Q: The target is the nucleoside diphosphate kinase regulator from Polyangia: MSSPPIVVSVEDRDRLSRLIEQTATAIAESLEVELDRARVLPSHDVPPNVVVMNSDIEYEDTTTGQRRRVRLVYPSDANTTDGRISVLAPLGCALLGLQVGHEIDWRMPGGVRRLRVLGVTPPARKED

The starting nanobody, numbered sequentially, is: DVQLVESGGGLVHPGGSLRLSCAASGRTSSIYAMGWFRQAPGKDREFVAAIEFILGKTYYADSVQGRFTISRDNDKNSVYLQMNSLKPEDTAVYYCAADIFGASVSRPEDYDYWGRGTQVTVSS

A: All structures and binding effects here are computed predictions, not measurements.

Q: What does p.Leu55Trp in the binder's CDR2 do?

A: It reduces predicted binding, so the starting design stays as the parent, the best so far. Leu55 rests against target Pro75, whereas the tryptophan variant cannot be placed reliably. The large ring may not fit there.

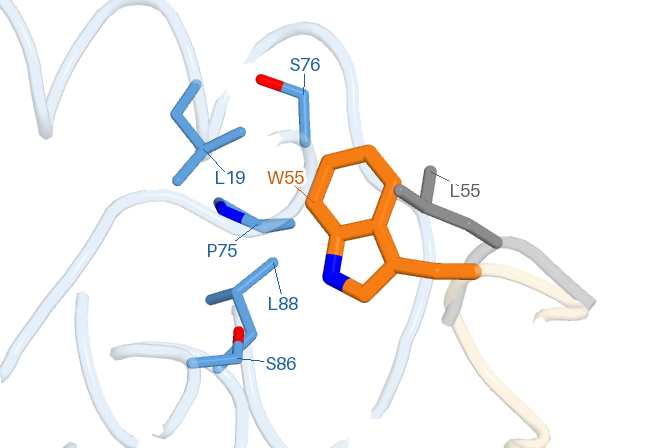
The p.Leu55Trp variant is overlaid on the parent's pose near target Pro75, Ser76 and Leu88, with the old side chain gray, the new one orange and target residues blue. Dashes in these pictures mark polar contacts in a single prediction; the discussion ignores those that don't recur across predictions.

Q: What about p.Ser104Asn in CDR3?

A: Predicted binding is improved, and this variant becomes the parent. Serine only grazes target Thr80, while asparagine hydrogen-bonds to its backbone. The longer amide side chain probably supplies the reach that the hydroxyl lacks.

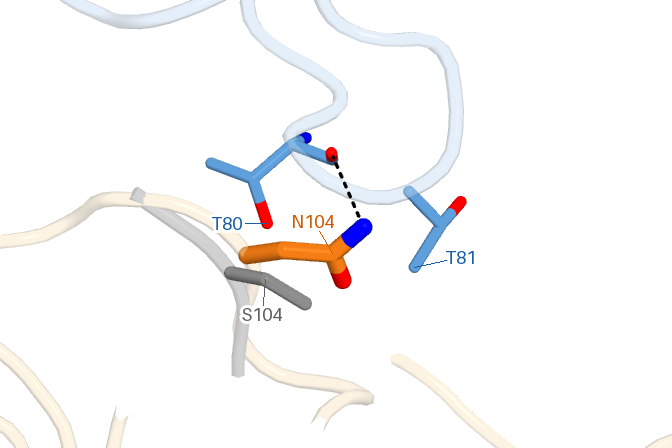
The p.Ser104Asn mutation is shown with target Thr80 and Thr81.

Q: How does p.Arg27Gln in CDR1 fare?

A: It improves predicted binding and is carried forward. Arginine has no lasting contact with the target, but glutamine lies against target Pro109. A shorter, uncharged side chain may settle more easily beside that nonpolar ring.

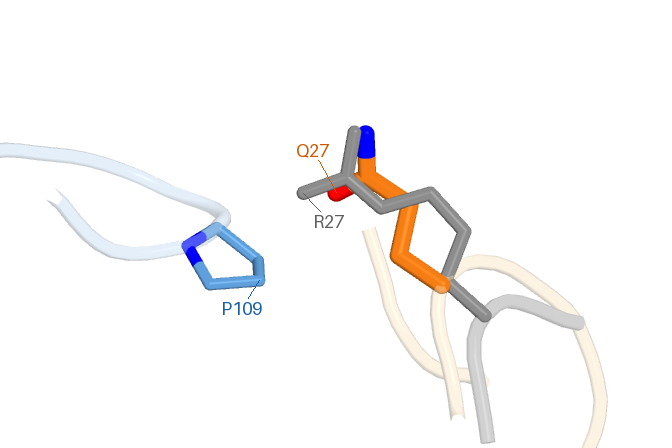
The p.Arg27Gln mutation appears beside target Pro109.

Q: And p.Val105Ala in CDR3?

A: Predicted binding is reduced, so valine stays. Both residues hydrogen-bond to target Thr80 through their backbone, and alanine also packs against it. Binder Lys57 and Ser106 gain contacts with target Ser76 and Thr81 respectively, but binder Ile54 leaves target Pro75. The smaller side chain may let the binder shift at the expense of hydrophobic packing in CDR2.

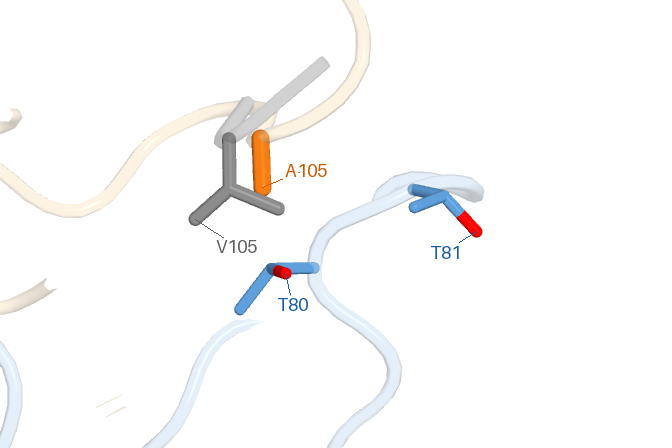
Target Thr80 and Thr81 are drawn around p.Val105Ala.

Q: What happens with p.Gly102Lys in CDR3?

A: Predicted binding is greatly reduced, and the parent stands. Glycine lightly brushes target Thr80, Ile85, Ala89, Pro90 and Leu91. Lysine leaves no dependable binding geometry, suggesting that this mostly nonpolar spot has no room for a long, charged chain.

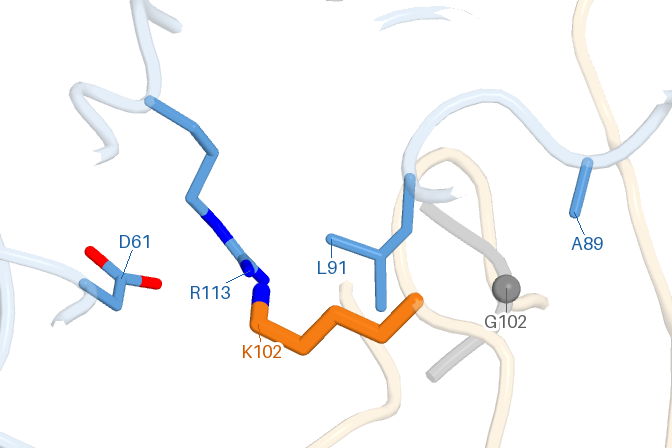
The p.Gly102Lys variant is overlaid on the parent's pose near target Asp61, Ala89, Leu91 and Arg113.

Q: And p.Gly102Pro at the same position?

A: This also reduces predicted binding sharply, so glycine remains. Its light contacts give way to an uncertain pose. Proline is uncharged, but it adds bulk and restricts the backbone, and either could disturb the loop's fit.

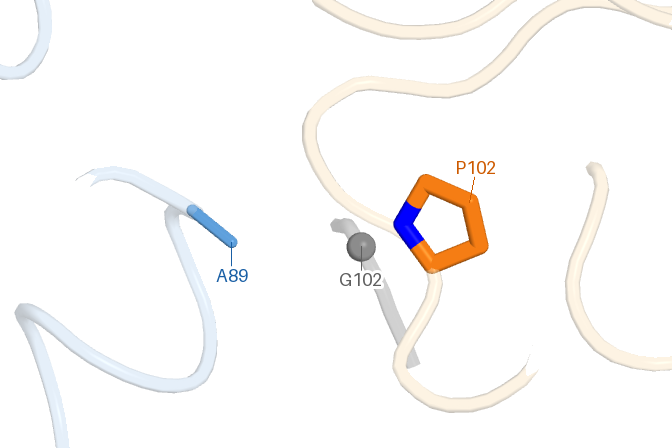
The p.Gly102Pro variant is superimposed on the parent's pose beside target Ala89.

Q: What does p.Tyr113Phe in the binder's CDR3 do?

A: Predicted binding is improved, making this the new parent. Tyrosine packs against target Pro109 and hydrogen-bonds to its backbone, while phenylalanine keeps only the packing. The ring seems to be what matters, and the hydroxyl's bond may not repay the cost of shedding water.

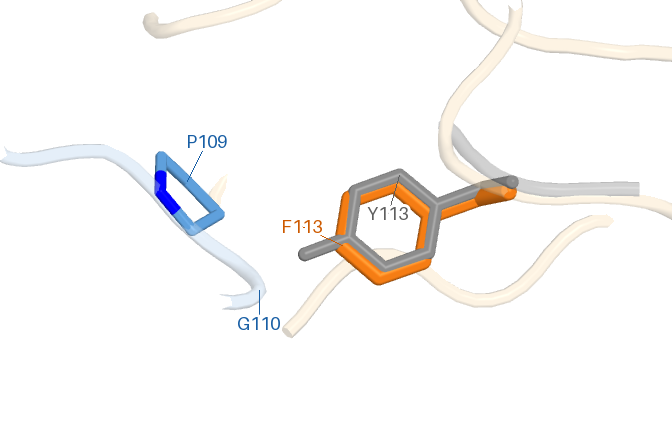
The p.Tyr113Phe mutation is shown with target Pro109 and Gly110.

Q: How does p.Val105Ala behave on this parent?

A: Again predicted binding is reduced, and valine is retained. Alanine keeps a backbone hydrogen bond to target Thr80 and adds packing there. Despite other gains, including binder Asn104 and Ser106 against target Thr81, binder Ile54 loses target Pro75 and binder Leu55 loses target Ser76. The repeat suggests that valine helps keep CDR2 seated.

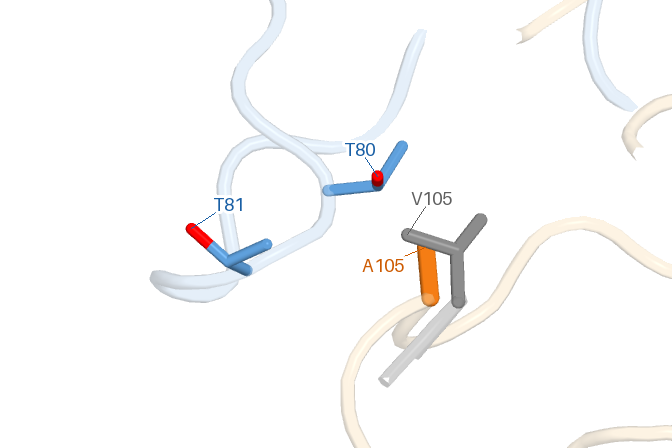
The p.Val105Ala mutation appears with target Thr80 and Thr81.

Q: What about p.Asn104Arg in CDR3?

A: It strongly reduces predicted binding and is dropped. In this parent, Asn104 only skims target Thr80 and Thr81, and with arginine the complex cannot be modelled confidently. The long, charged side chain may be too much for this close approach to the target loop.

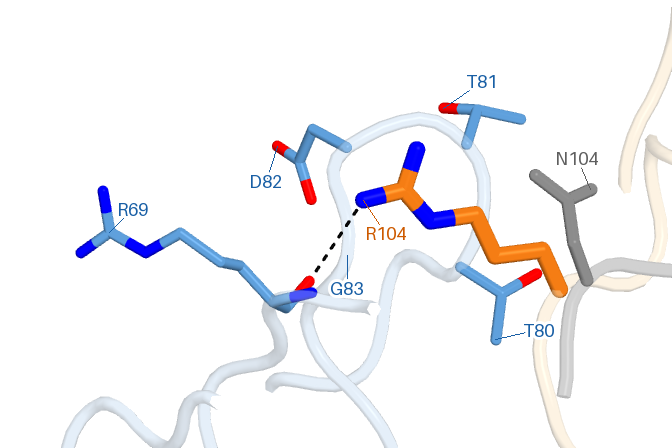
Target Arg69, Thr80, Thr81 and Asp82 are drawn around p.Asn104Arg.

Q: What follows from p.Phe101Asp in CDR3?

A: Predicted binding is greatly reduced, so phenylalanine stays. It nestles among target Pro90, Leu91, Trp106, Met108, Arg113 and Leu115, and its backbone hydrogen-bonds to that of Leu91. The aspartate variant finds no convincing placement, probably because a small, charged group cannot replace an aromatic ring in a largely hydrophobic pocket.

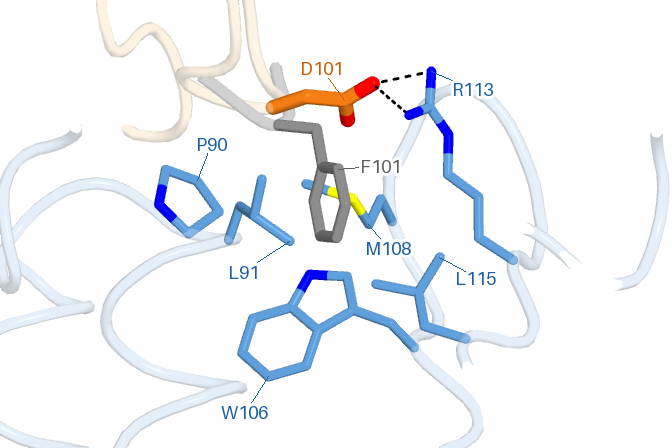
The p.Phe101Asp mutation is shown among target Pro90, Leu91, Trp106, Met108, Arg113 and Leu115.

Q: And its neighbour, with p.Gly102Glu?

A: Predicted binding is again much reduced, and the parent is kept. Glycine sits lightly against target Thr80, Ile85, Ala89 and Leu91, while glutamate gives no reliable pose. With positive, negative and neutral replacements all faring badly, the likely requirement is glycine's small size or backbone freedom.

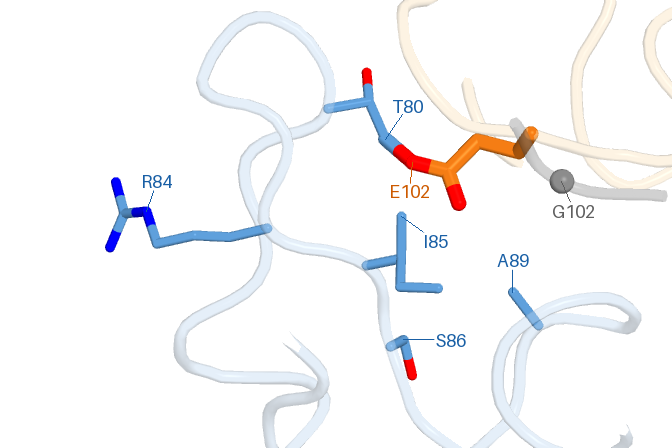
The p.Gly102Glu mutation appears near target Thr80, Ile85 and Ala89.

Q: How does p.Asp110Glu in CDR3 compare?

A: It reduces predicted binding substantially, so aspartate remains. Either acid forms a salt bridge with target Arg68. However, binder Ile54 and Leu55 lose their respective contacts with target Pro75 and Ser76, while binder Ser106 gains target Thr81. Holding the bridge with a longer side chain may displace CDR2.

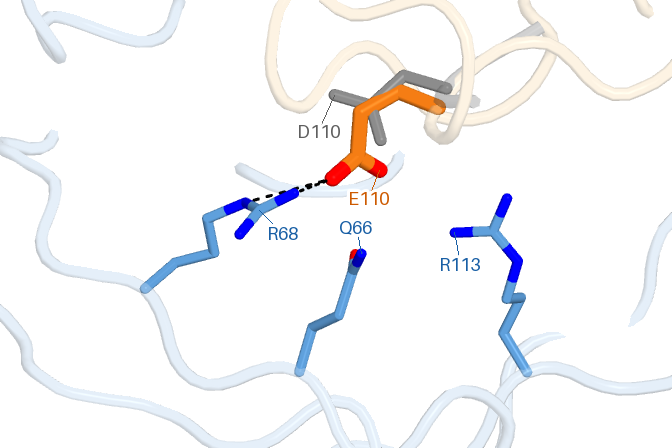
Target Gln66, Arg68 and Arg113 are drawn around p.Asp110Glu.

Q: What about p.Asn104Gln?

A: Predicted binding is greatly reduced, and asparagine stays. Glutamine packs against target Thr80, which asparagine only grazes here, and binder Lys57, Val105 and Ser106 gain contacts. Yet binder Ile54 and Leu55 again lose their packing with target Pro75 and Ser76. Together with the serine and arginine results, this suggests a narrow preference for side-chain length.

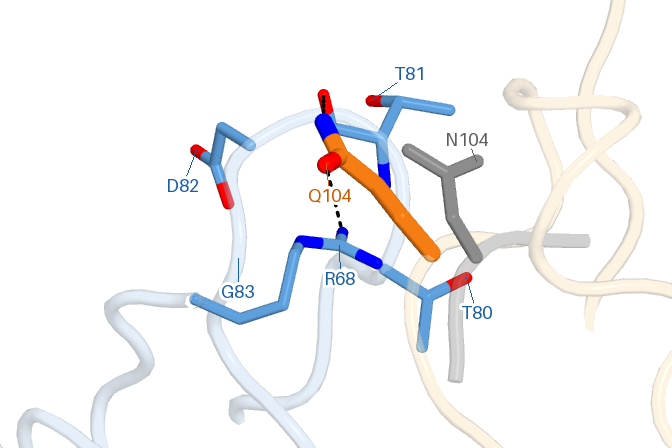
The p.Asn104Gln mutation is shown with target Arg68, Thr80, Thr81 and Asp82.

Q: What does p.Ile100Leu in CDR3 do?

A: Predicted binding is improved, and the variant becomes the parent. Isoleucine contacts target Met108, while leucine reaches both Met108 and Pro109. Moving the branch farther from the backbone seems to suit this nonpolar surface. Binder Lys57 also trades a hydrogen bond to the backbone of target Ala78 for packing against target Asn79.

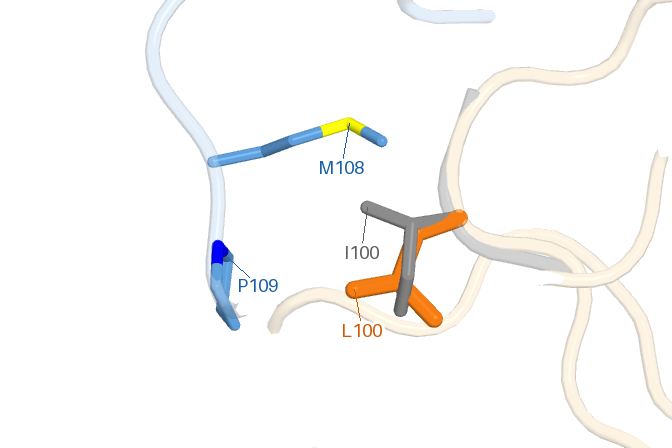
The p.Ile100Leu mutation appears beside target Met108 and Pro109.

Q: And p.Tyr59Phe in the binder's CDR2?

A: That sharply reduces predicted binding, so tyrosine is kept. Both rings lie against target Asn79 and Thr81, though binder Lys57 moves from target Asn79 to hydrogen-bond with the backbone of target Pro75 and Ser76. These contacts do not readily explain so large a loss.

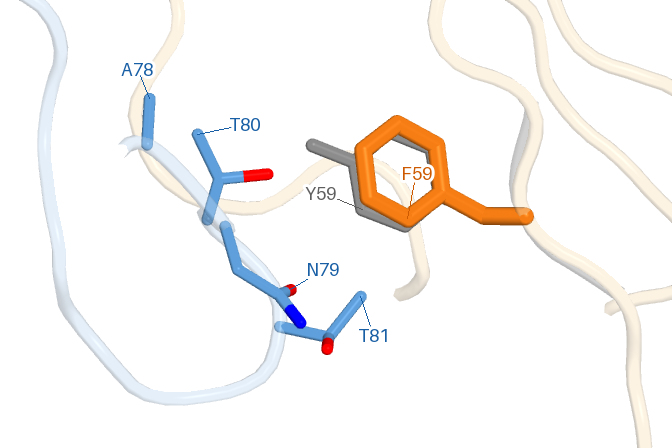
Target Ala78, Asn79, Thr80 and Thr81 are drawn around p.Tyr59Phe.

Q: How does p.Arg107Lys in CDR3 fare?

A: Predicted binding is essentially unchanged, and the parent keeps arginine. Arg107 sits near target Arg68, another positive charge, whereas lysine makes no persistent contact. Any repulsion relieved appears to matter little.

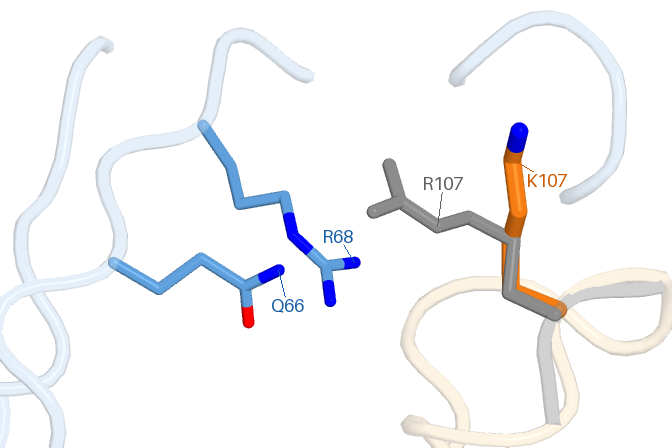
The p.Arg107Lys mutation is shown with target Gln66 and Arg68.

Q: What happens with p.Asp112Glu in CDR3?

A: Predicted binding is reduced, so aspartate stays. Its salt bridge with target Arg113 is lost as glutamate lies against target Met108 instead, and binder Phe101 loses contact with target Pro90. Gains elsewhere, including a salt bridge from binder Glu109 to target Arg68, apparently do not compensate. The shorter acid probably places its charge better.

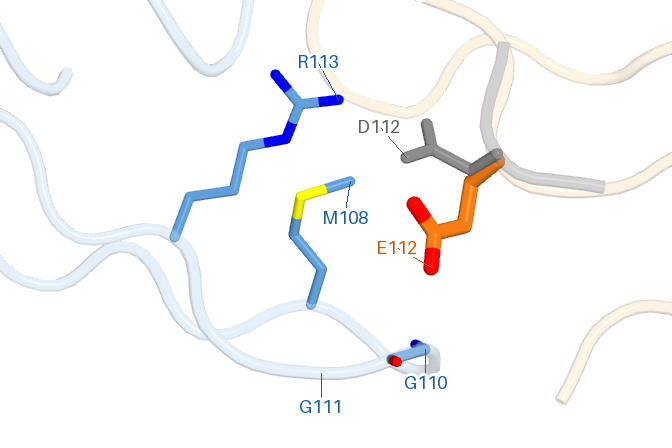
The p.Asp112Glu mutation appears near target Met108 and Arg113.

Q: What about p.Phe113Val in the binder's CDR3?

A: It greatly reduces predicted binding and is not kept. Phenylalanine rests on target Pro109, while valine has no stable contact, although the backbone of binder Ala103 gains a hydrogen bond to target Thr80. Valine is hydrophobic but probably too short to reach the proline that both aromatic residues cover.

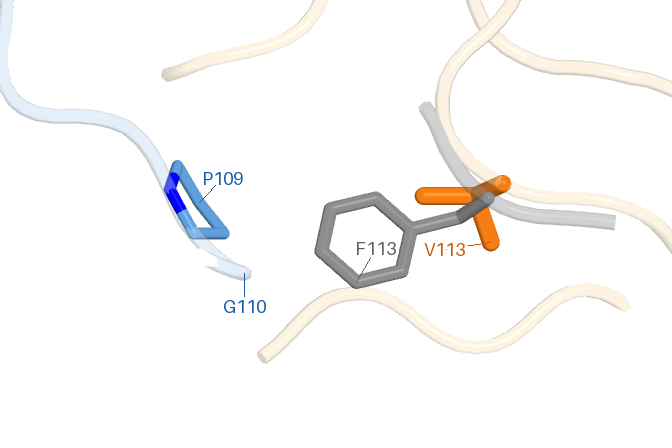
Target Pro109 and Gly110 are drawn beside p.Phe113Val.

Q: Which design is best overall?

A: The one combining p.Arg27Gln, p.Ile100Leu, p.Ser104Asn and p.Tyr113Phe. Its predicted binding is greatly improved over the start, and its interface is modelled with confidence.

Its sequence is: DVQLVESGGGLVHPGGSLRLSCAASGQTSSIYAMGWFRQAPGKDREFVAAIEFILGKTYYADSVQGRFTISRDNDKNSVYLQMNSLKPEDTAVYYCAADLFGANVSRPEDYDFWGRGTQVTVSS

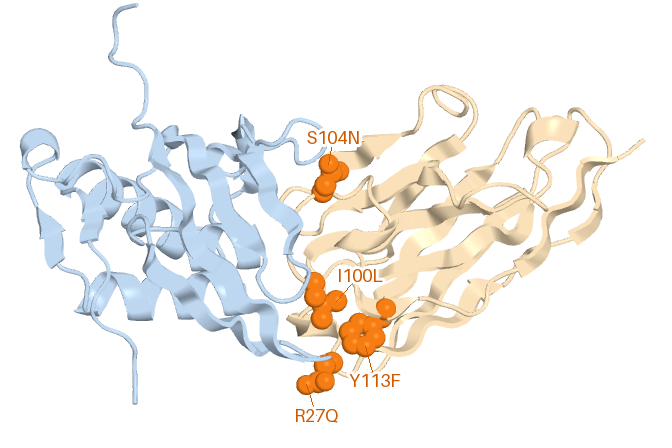
The whole final complex shows the target in pale blue, the binder in pale orange and the side chains that differ from the start as orange spheres.

Q: What does this target want from a binder?

A: The predictions favor an aromatic anchor, binder Phe101, in the pocket around target Leu91, Trp106 and Met108, with glycine next to it at 102. Around target Pro109 they favor uncharged side chains with enough reach: binder Gln27, Leu100 and Phe113.

Along target Asn79 to Thr81, the preferred binder residues are Tyr59 with its hydroxyl, Asn104 and Val105. Short acids, binder Asp110 and Asp112, suit target Arg68 and Arg113 respectively, while binder position 107 accepts arginine or lysine.

In the binder, the predictions disfavor charge at 101, replacing Gly102, lengthening Asn104 or either aspartate, tryptophan at 55, and small side chains at 105 or 113. They also argue against gaining new contacts at the cost of binder Ile54 and Leu55 packing against target Pro75 and Ser76.